Nanobody variants against a DUF4258 domain-containing protein

Exposed leucines and acidic side chains ask different things of a binder: the former favor burial, while the latter are costly to take out of water without a polar partner. The two sit side by side at this site on a DUF4258 domain-containing protein from the TACK group. All structures and binding outcomes here are predictions, with no affinity measurements behind them.

Target sequence: MLKYTKHGKRRAVERGISEDMILEAILEPTYAYYDLSTGATVVFKKLDEKHLLVVYSREEDEVKVITTFITSVAQELIDRKLKSSVWVRVK

Starting nanobody: EVQLVESGGGVVQPGGSLRLSCAASGFTISRNFMYWYRQAAGIERELIARINRSGDTKYVDSVKGRFTISRDNSENTMYLQMNSLRAEDTGLYYCAKSDLLASRGGPRLIWGQGTLVTVSS

This is the structural model for those sequences.
């Protein structure tokens, strides 16, 4: 169903990020962007005062989670990537 | 082949109850996010409830406390218990599953055909 980078699933668990949290972010994002430099999709899901970030790509018939973490500075990151034209808003 | 078949719709008086079923085939409901949507005439489909793979539920405010989503994994069937029904609950009710691998468009939903619920005196 979901694929991960090497050690990626273990790192997500260590960060307190369950696979259901990742799926919720992918399926029900608060914000979504396309990264023009990598071809990946970047989704944010609001969690109270913070956001869960998930970066994923679609490879053939699979969704691969590239990175995921919780951040308190989602808007700062979004603003920087949009200003540099690296990200394009999808949602 | 993935199929979702809703049933249990009908005509009911305000304050009444109905239980909708969503029989799934071609996939396992407990391995997916599963959704109930409804559509009133002239309005876009509206999410009303979701159950994730671990059984955690979410509801829109308009149905909280009145509707309960559940599932029976051994029967591969999802349910929506609707209590204290109101006229504004009238509409076509759809179940849906998540689909991460939908062609070209990214994540989307796969829908059933819908079952009609009419709340009238």
């Amino acid at each position: 169903m979901l694929k991960y980078t090497k050690h990626g699933k273990r790192r997500a668990v260590e960060r307190g990020i369950s696979e259901d949290m990742i799926l919720e972010a992918i399926l029900e994002p608060t914000y979504a962007y396309y990264d023009l430099s990598t071809g990946a999709t970047v989704v944010f899901k609001k969690l109270d005062e913070k956001h869960l970030l998930v970066v994923y790509s679609r490879e053939e018939d699979e969704v691969k989670v590239i990175t995921t973490f919780i951040t308190s500075v989602a808007q700062e990151l979004i603003d920087r990537k949009l200003k540099s034209s690296v990200w394009v808003r999808v949602k | 082949e993935v199929q979702l078949v809703e049933s249990g719709g009908g005509v009911v008086q305000p304050g009444g109850s109905l239980r909708l079923s969503c029989a799934a085939s071609g996939f396992t409901i407990s391995r997916n996010f599963m959704y109930w949507y409804r559509q009133a005439a002239g309005i876009e489909r509206e999410l009303i409830a979701r159950i994730n793979r671990s059984g955690d539920t979410k509801y829109v405010d308009s149905v909280k406390g009145r509707f309960t989503i559940s599932r029976d994994n051994s029967e591969n069937t999802m349910y929506l218990q609707m209590n204290s029904l109101r006229a504004e609950d009238t509409g076509l009710y759809y179940c849906a599953k998540s689909d991460l691998l939908a062609s070209r468009g990214g994540p989307r939903l796969i829908w059933g055909q819908g079952t009609l619920v009419t709340v009238s005196s």

Numbering is sequential along each chain and follows no antibody scheme. Each step edits the template, meaning the best binder so far.

Step 1. N52P/L100N changes CDR2 residue N52, which grazes target D20, and CDR3 residue L100, which rests on target L23 and L27. Carrying both, the binder is predicted to bind far worse than the template. No reliable pose emerges, so lost nonpolar packing and a proline-distorted loop are both only possibilities.

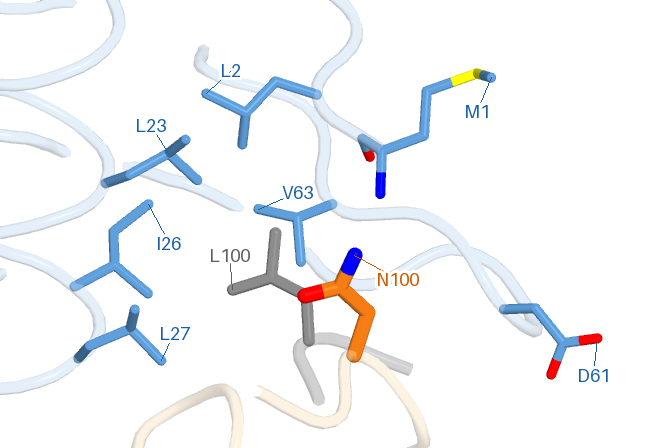
L100N near target L23, I26 and L27, with the old side chain gray, the new one orange and target residues blue. Throughout, dashed lines are the polar contacts of just the one model drawn; the text counts only contacts that most of the models share.

Step 2. R31D/R50Y replaces R31 in CDR1, which has no steady partner, and R50 in CDR2, which forms salt bridges with target E24 and E28. The variant performs far worse than the template in the predictions and cannot be placed confidently. Removing positive charge opposite an acidic helix is a likely cause, though neither edit is isolated.

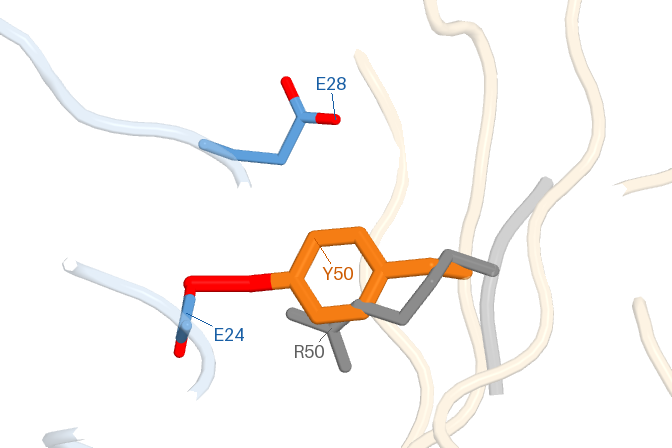
R50Y beside target E24 and E28.

Step 3. G106L adds a side chain where CDR3 only brushes target R58. This is expected to leave the binder better able to bind, and it becomes the template. L106 lies against target A32, V90 and K91, probably burying strand surface that glycine leaves uncovered.

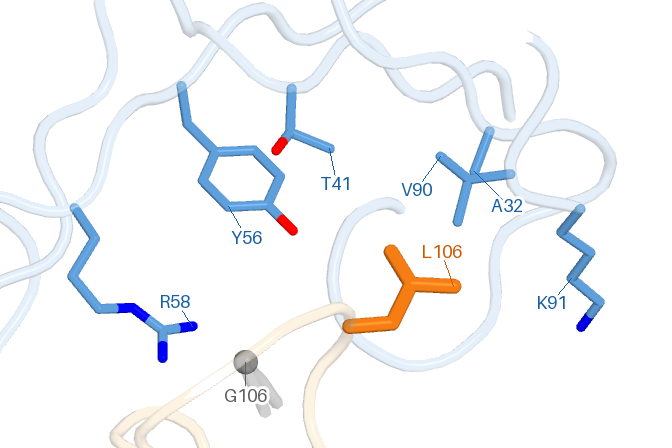
G106L with target A32, R58, V90 and K91.

Step 4. K58H/L100M alters binder K58 in CDR2, which pairs with target E24 near the like-charged target K45, and L100, here touching target L23 and V63. The pair impairs predicted binding. H58 holds no steady contact, while M100 spreads over target L23, I26, L27 and V63. The lost salt bridge or methionine's flexibility may outweigh that wider reach.

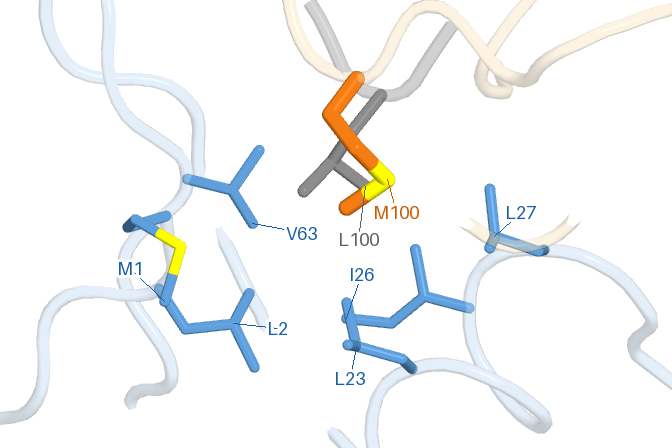
L100M among target L23, I26, L27 and V63.

Step 5. L101V shortens a CDR3 side chain that leans on target D61 and E62. The edit is predicted to render the binder about as potent as the template, and is not kept. Valine meets the same residues, suggesting that leucine's extra length adds little.

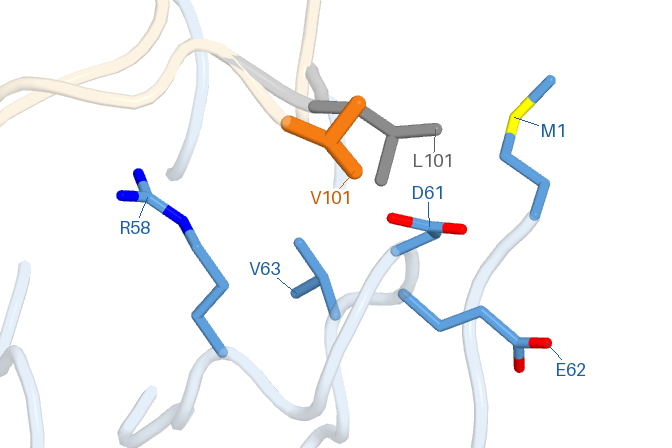
L101V next to target R58, D61 and E62.

Step 6. L106F puts a ring in place of the leucine covering target A32, V90 and K91. With it, the binder is impaired in computed binding relative to the template. F106 retains target A32 and V90 but trades K91 for T41. The patch seems to fit a branched aliphatic group better than a larger, flat one.

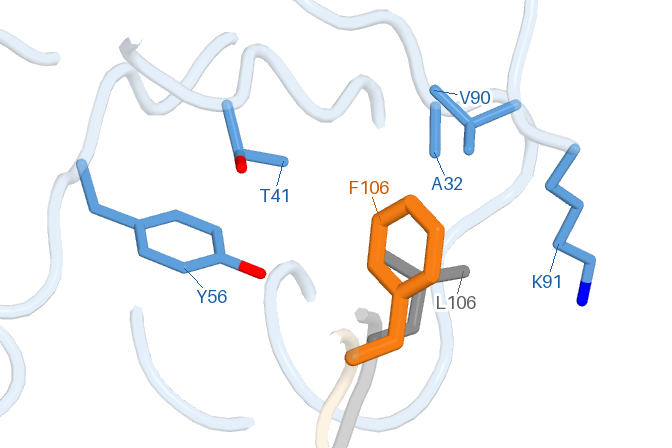
L106F against target A32, T41, V90 and K91.

Step 7. S98A/A102L changes CDR3 residues S98, which touches target L27, and A102, whose backbone hydrogen-bonds to target R58. Modelled binding is about on par with the template, which stays. A98 keeps its contact, and L102 only skims R58. The binder's G105 backbone gains bonds to target T41 and Y56, while L100 loses target L23 and L106 loses target A32. These shifts may cancel.

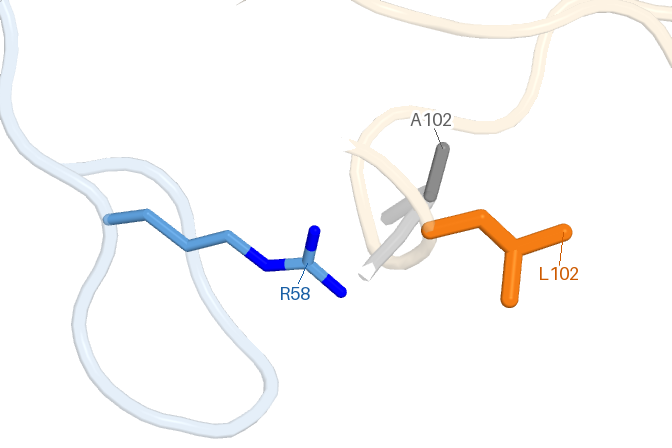
A102L beside target R58.

Step 8. S54K/K58L/S103G edits S54 in CDR2, hydrogen-bonded to target D20; K58, paired with target E24 near target K45; and S103 in CDR3, which grazes target R58. The variant is predicted to be better able to bind and becomes the template. K54 rests on D20, L58 has no steady partner, and the G103 backbone bonds to target R58, while binder R53 loses packing against target E19. Charge better placed near D20, relief from K45 repulsion and a more pliable loop could each contribute.

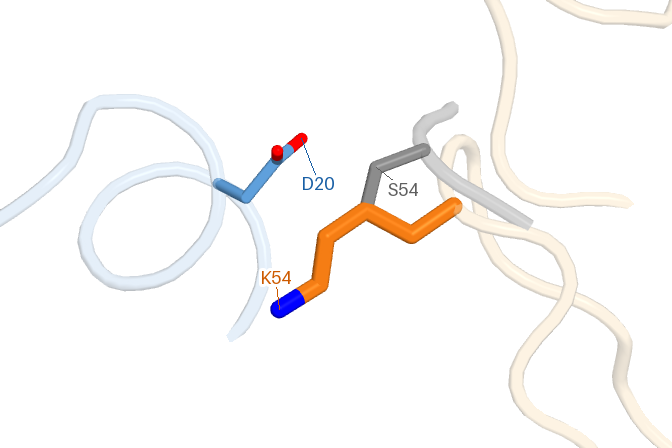
S54K beside target D20.

Step 9. L100E introduces a carboxylate where leucine covers target L23 and L27 and bonds through its backbone to target R58. This single edit greatly impairs predicted binding. The backbone bond survives but the packing goes, implying that the nonpolar side chain matters and that a charge is poorly accommodated against these leucines.

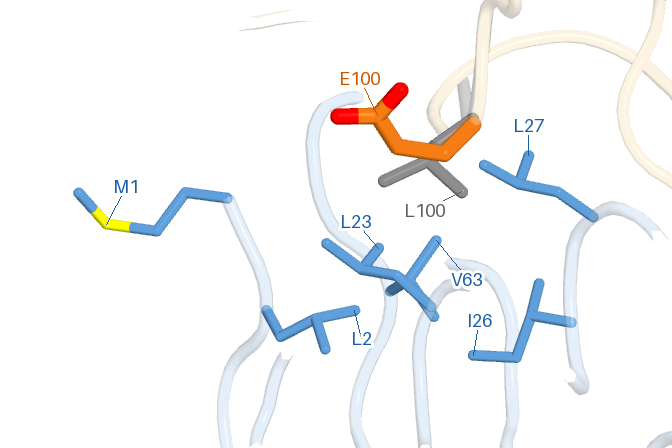
L100E among target L23, I26, L27 and V63.

Step 10. K54H/G105L/L106H replaces K54, resting on target D20; G105, backbone-bonded to target R58; and L106, covering target A32 and V90. The set is expected to render the binder less potent than the template. H54 hydrogen-bonds to D20, L105 reaches V90, and the binder's A102 and R104 backbones engage R58. H106, however, only skims the target, and its lost packing plausibly outweighs those gains.

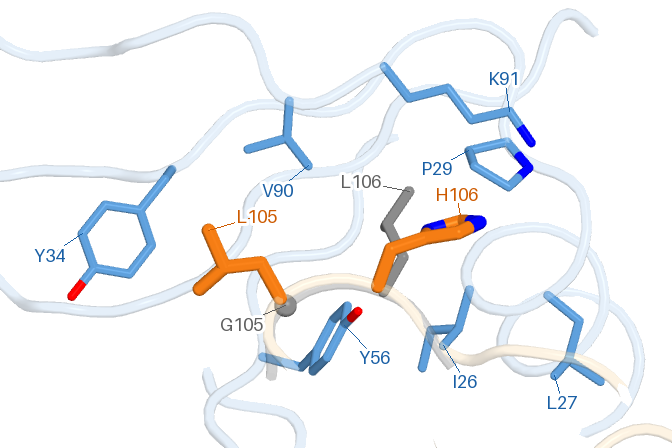
L106H and G105L near target Y56, V90 and K91.

Step 11. K54T/L100I/P107A changes K54 on target D20, L100 on target L23 and L27, and CDR3 residue P107 on target I26 and L27. Carrying these, the binder is predicted to bind less well than the template. T54 and A107 make only glancing contact, and I100 settles on target M1, L27 and V63. Binder G105 loses its bond to target R58 and L106 leaves target A32, which suggests a less well seated CDR3.

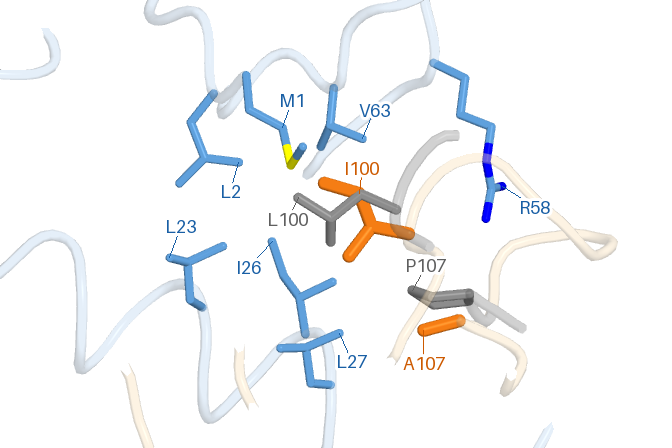
L100I and P107A with target M1, L23, I26, L27 and V63.

Step 12. A102G/R108G strips the side chains from CDR3 residues A102, now just brushing target R58, and R108, which has no steady contact. In the predictions the variant performs better than the template, and replaces it. The G102 backbone bonds to R58, and another backbone bond to R58 passes from binder L100 to L101. G108 remains unengaged. Added freedom may help the loop settle around the target arginine, but either edit could be responsible.

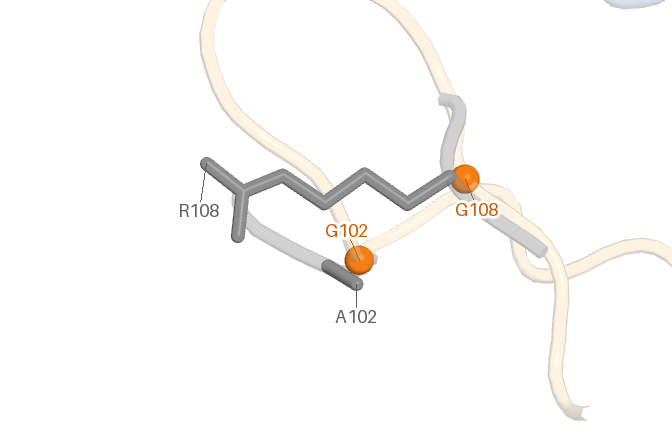
A102G and R108G, with no target residue close enough to be drawn.

Step 13. F33K/L100G removes the CDR1 ring spanning target L23, E24, L27 and E28, along with the leucine that shares L23 and L27. This is expected to leave the binder far less able to bind than the template. No dependable pose is found. Both edits take nonpolar cover from the same helix face, a plausible cause.

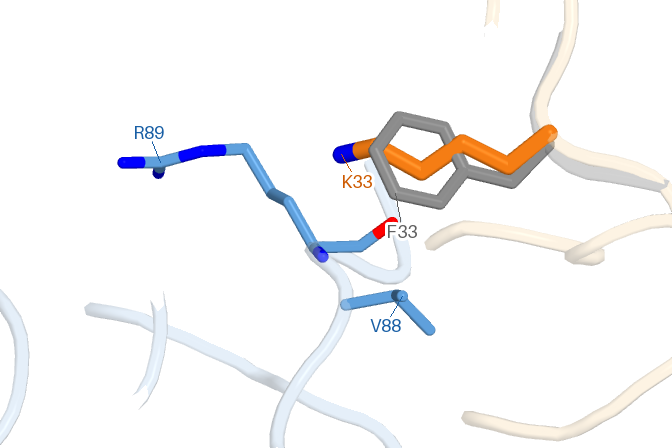
F33K, with the old binder laid onto the new pose, near target V88 and R89.

Step 14. R53K/P107L alters R53 in CDR2, which forms salt bridges with target E19 and D20 and lies on target L23, and P107, seated on target I26 and L27. The pair sharply impairs computed binding, and the pose is uncertain. Lysine may not reproduce arginine's broad hydrogen bonding, or CDR3 may need proline's rigidity.

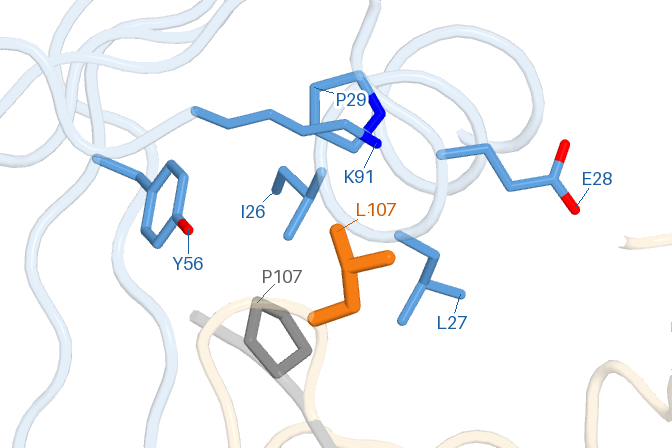
P107L near target I26, L27, E28 and P29.

Step 15. L101G/G103S/L106G changes L101, lying on target D61 and E62; G103, which like L101 is backbone-bonded to target R58; and L106, on target A32 and V90. Together they are predicted to render the binder far less potent than the template. S103 keeps its bond and binder L100 gains target L2, but both new glycines scarcely reach the target. Step 3 suggests that losing L106 explains part of the drop.

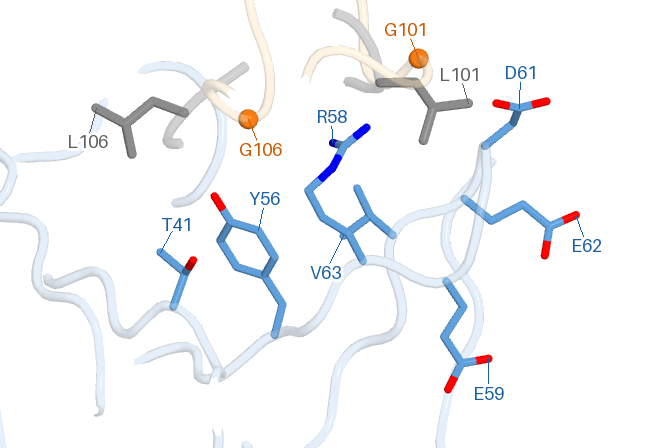
L101G and L106G with target Y56, R58, D61 and E62.

Step 16. F33W/L101G/L109F edits F33 on the target helix, L101 on target D61 and E62, and the unengaged CDR3 residue L109. With these, modelled binding is greatly impaired relative to the template. W33 keeps the same partners, G101 keeps only its backbone bond to target R58, and F109 stays unengaged. Binder R104 gains target Y34 and L106 bonds to R58, but Y35 loses packing on target E28, L100 leaves target L23, and G103 releases R58. Crowding by tryptophan or the missing leucine might drive this rearrangement.

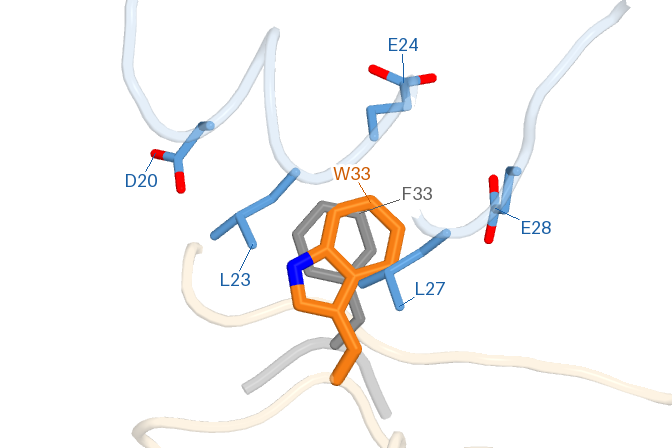
F33W over target L23, E24, L27 and E28.

Step 17. R50K/S98W replaces the arginine paired with target E24 and E28 and the small serine against target L27. The variant is predicted to perform far worse than the template, and no trustworthy pose results. Lysine may bridge the glutamates poorly, or tryptophan may not fit.

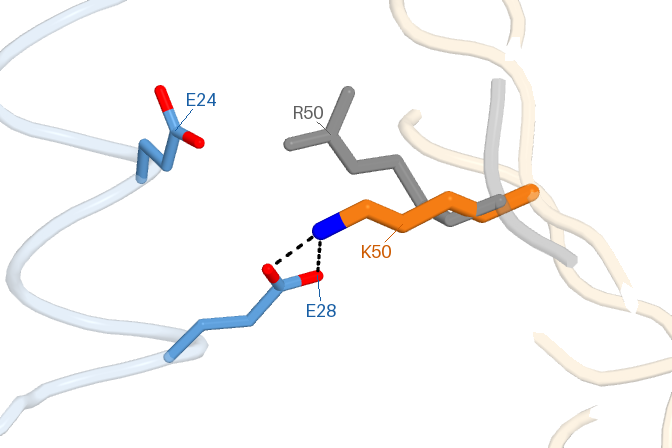
R50K beside target E24 and E28.

The best design is the step 12 variant, which carries S54K/K58L/A102G/S103G/G106L/R108G. It is predicted to bind far better than the start, with a confidently modelled interface.

Final sequence: EVQLVESGGGVVQPGGSLRLSCAASGFTISRNFMYWYRQAAGIERELIARINRKGDTLYVDSVKGRFTISRDNSENTMYLQMNSLRAEDTGLYYCAKSDLLGGRGLPGLIWGQGTLVTVSS

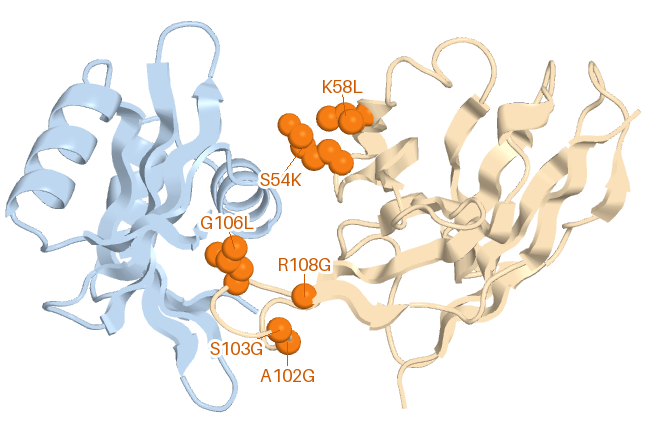
The whole final complex, with the target pale blue, the binder pale orange and side chains that differ from the start as orange spheres.

The predictions favor a binder that covers target L23, I26 and L27 with nonpolar F33, L100 and P107, alongside a small residue at 98. Around this core, binder R50 pairs with target E24 and E28, Y35 hydrogen-bonds to target E28, and R53 pairs with target E19 and D20. On the strands, they favor leucine at 106 against target A32 and V90, leucine or valine at 101, and a glycine-rich CDR3 offering its backbone to target R58.

Single edits argue against a negative charge at binder position 100 and against glycine or phenylalanine at 106. Replacing R50 or R53, even with lysine, changing F33 or P107, adding bulk at 98 and stripping the side chain from 101 also look unfavorable, though that evidence comes only from combined edits.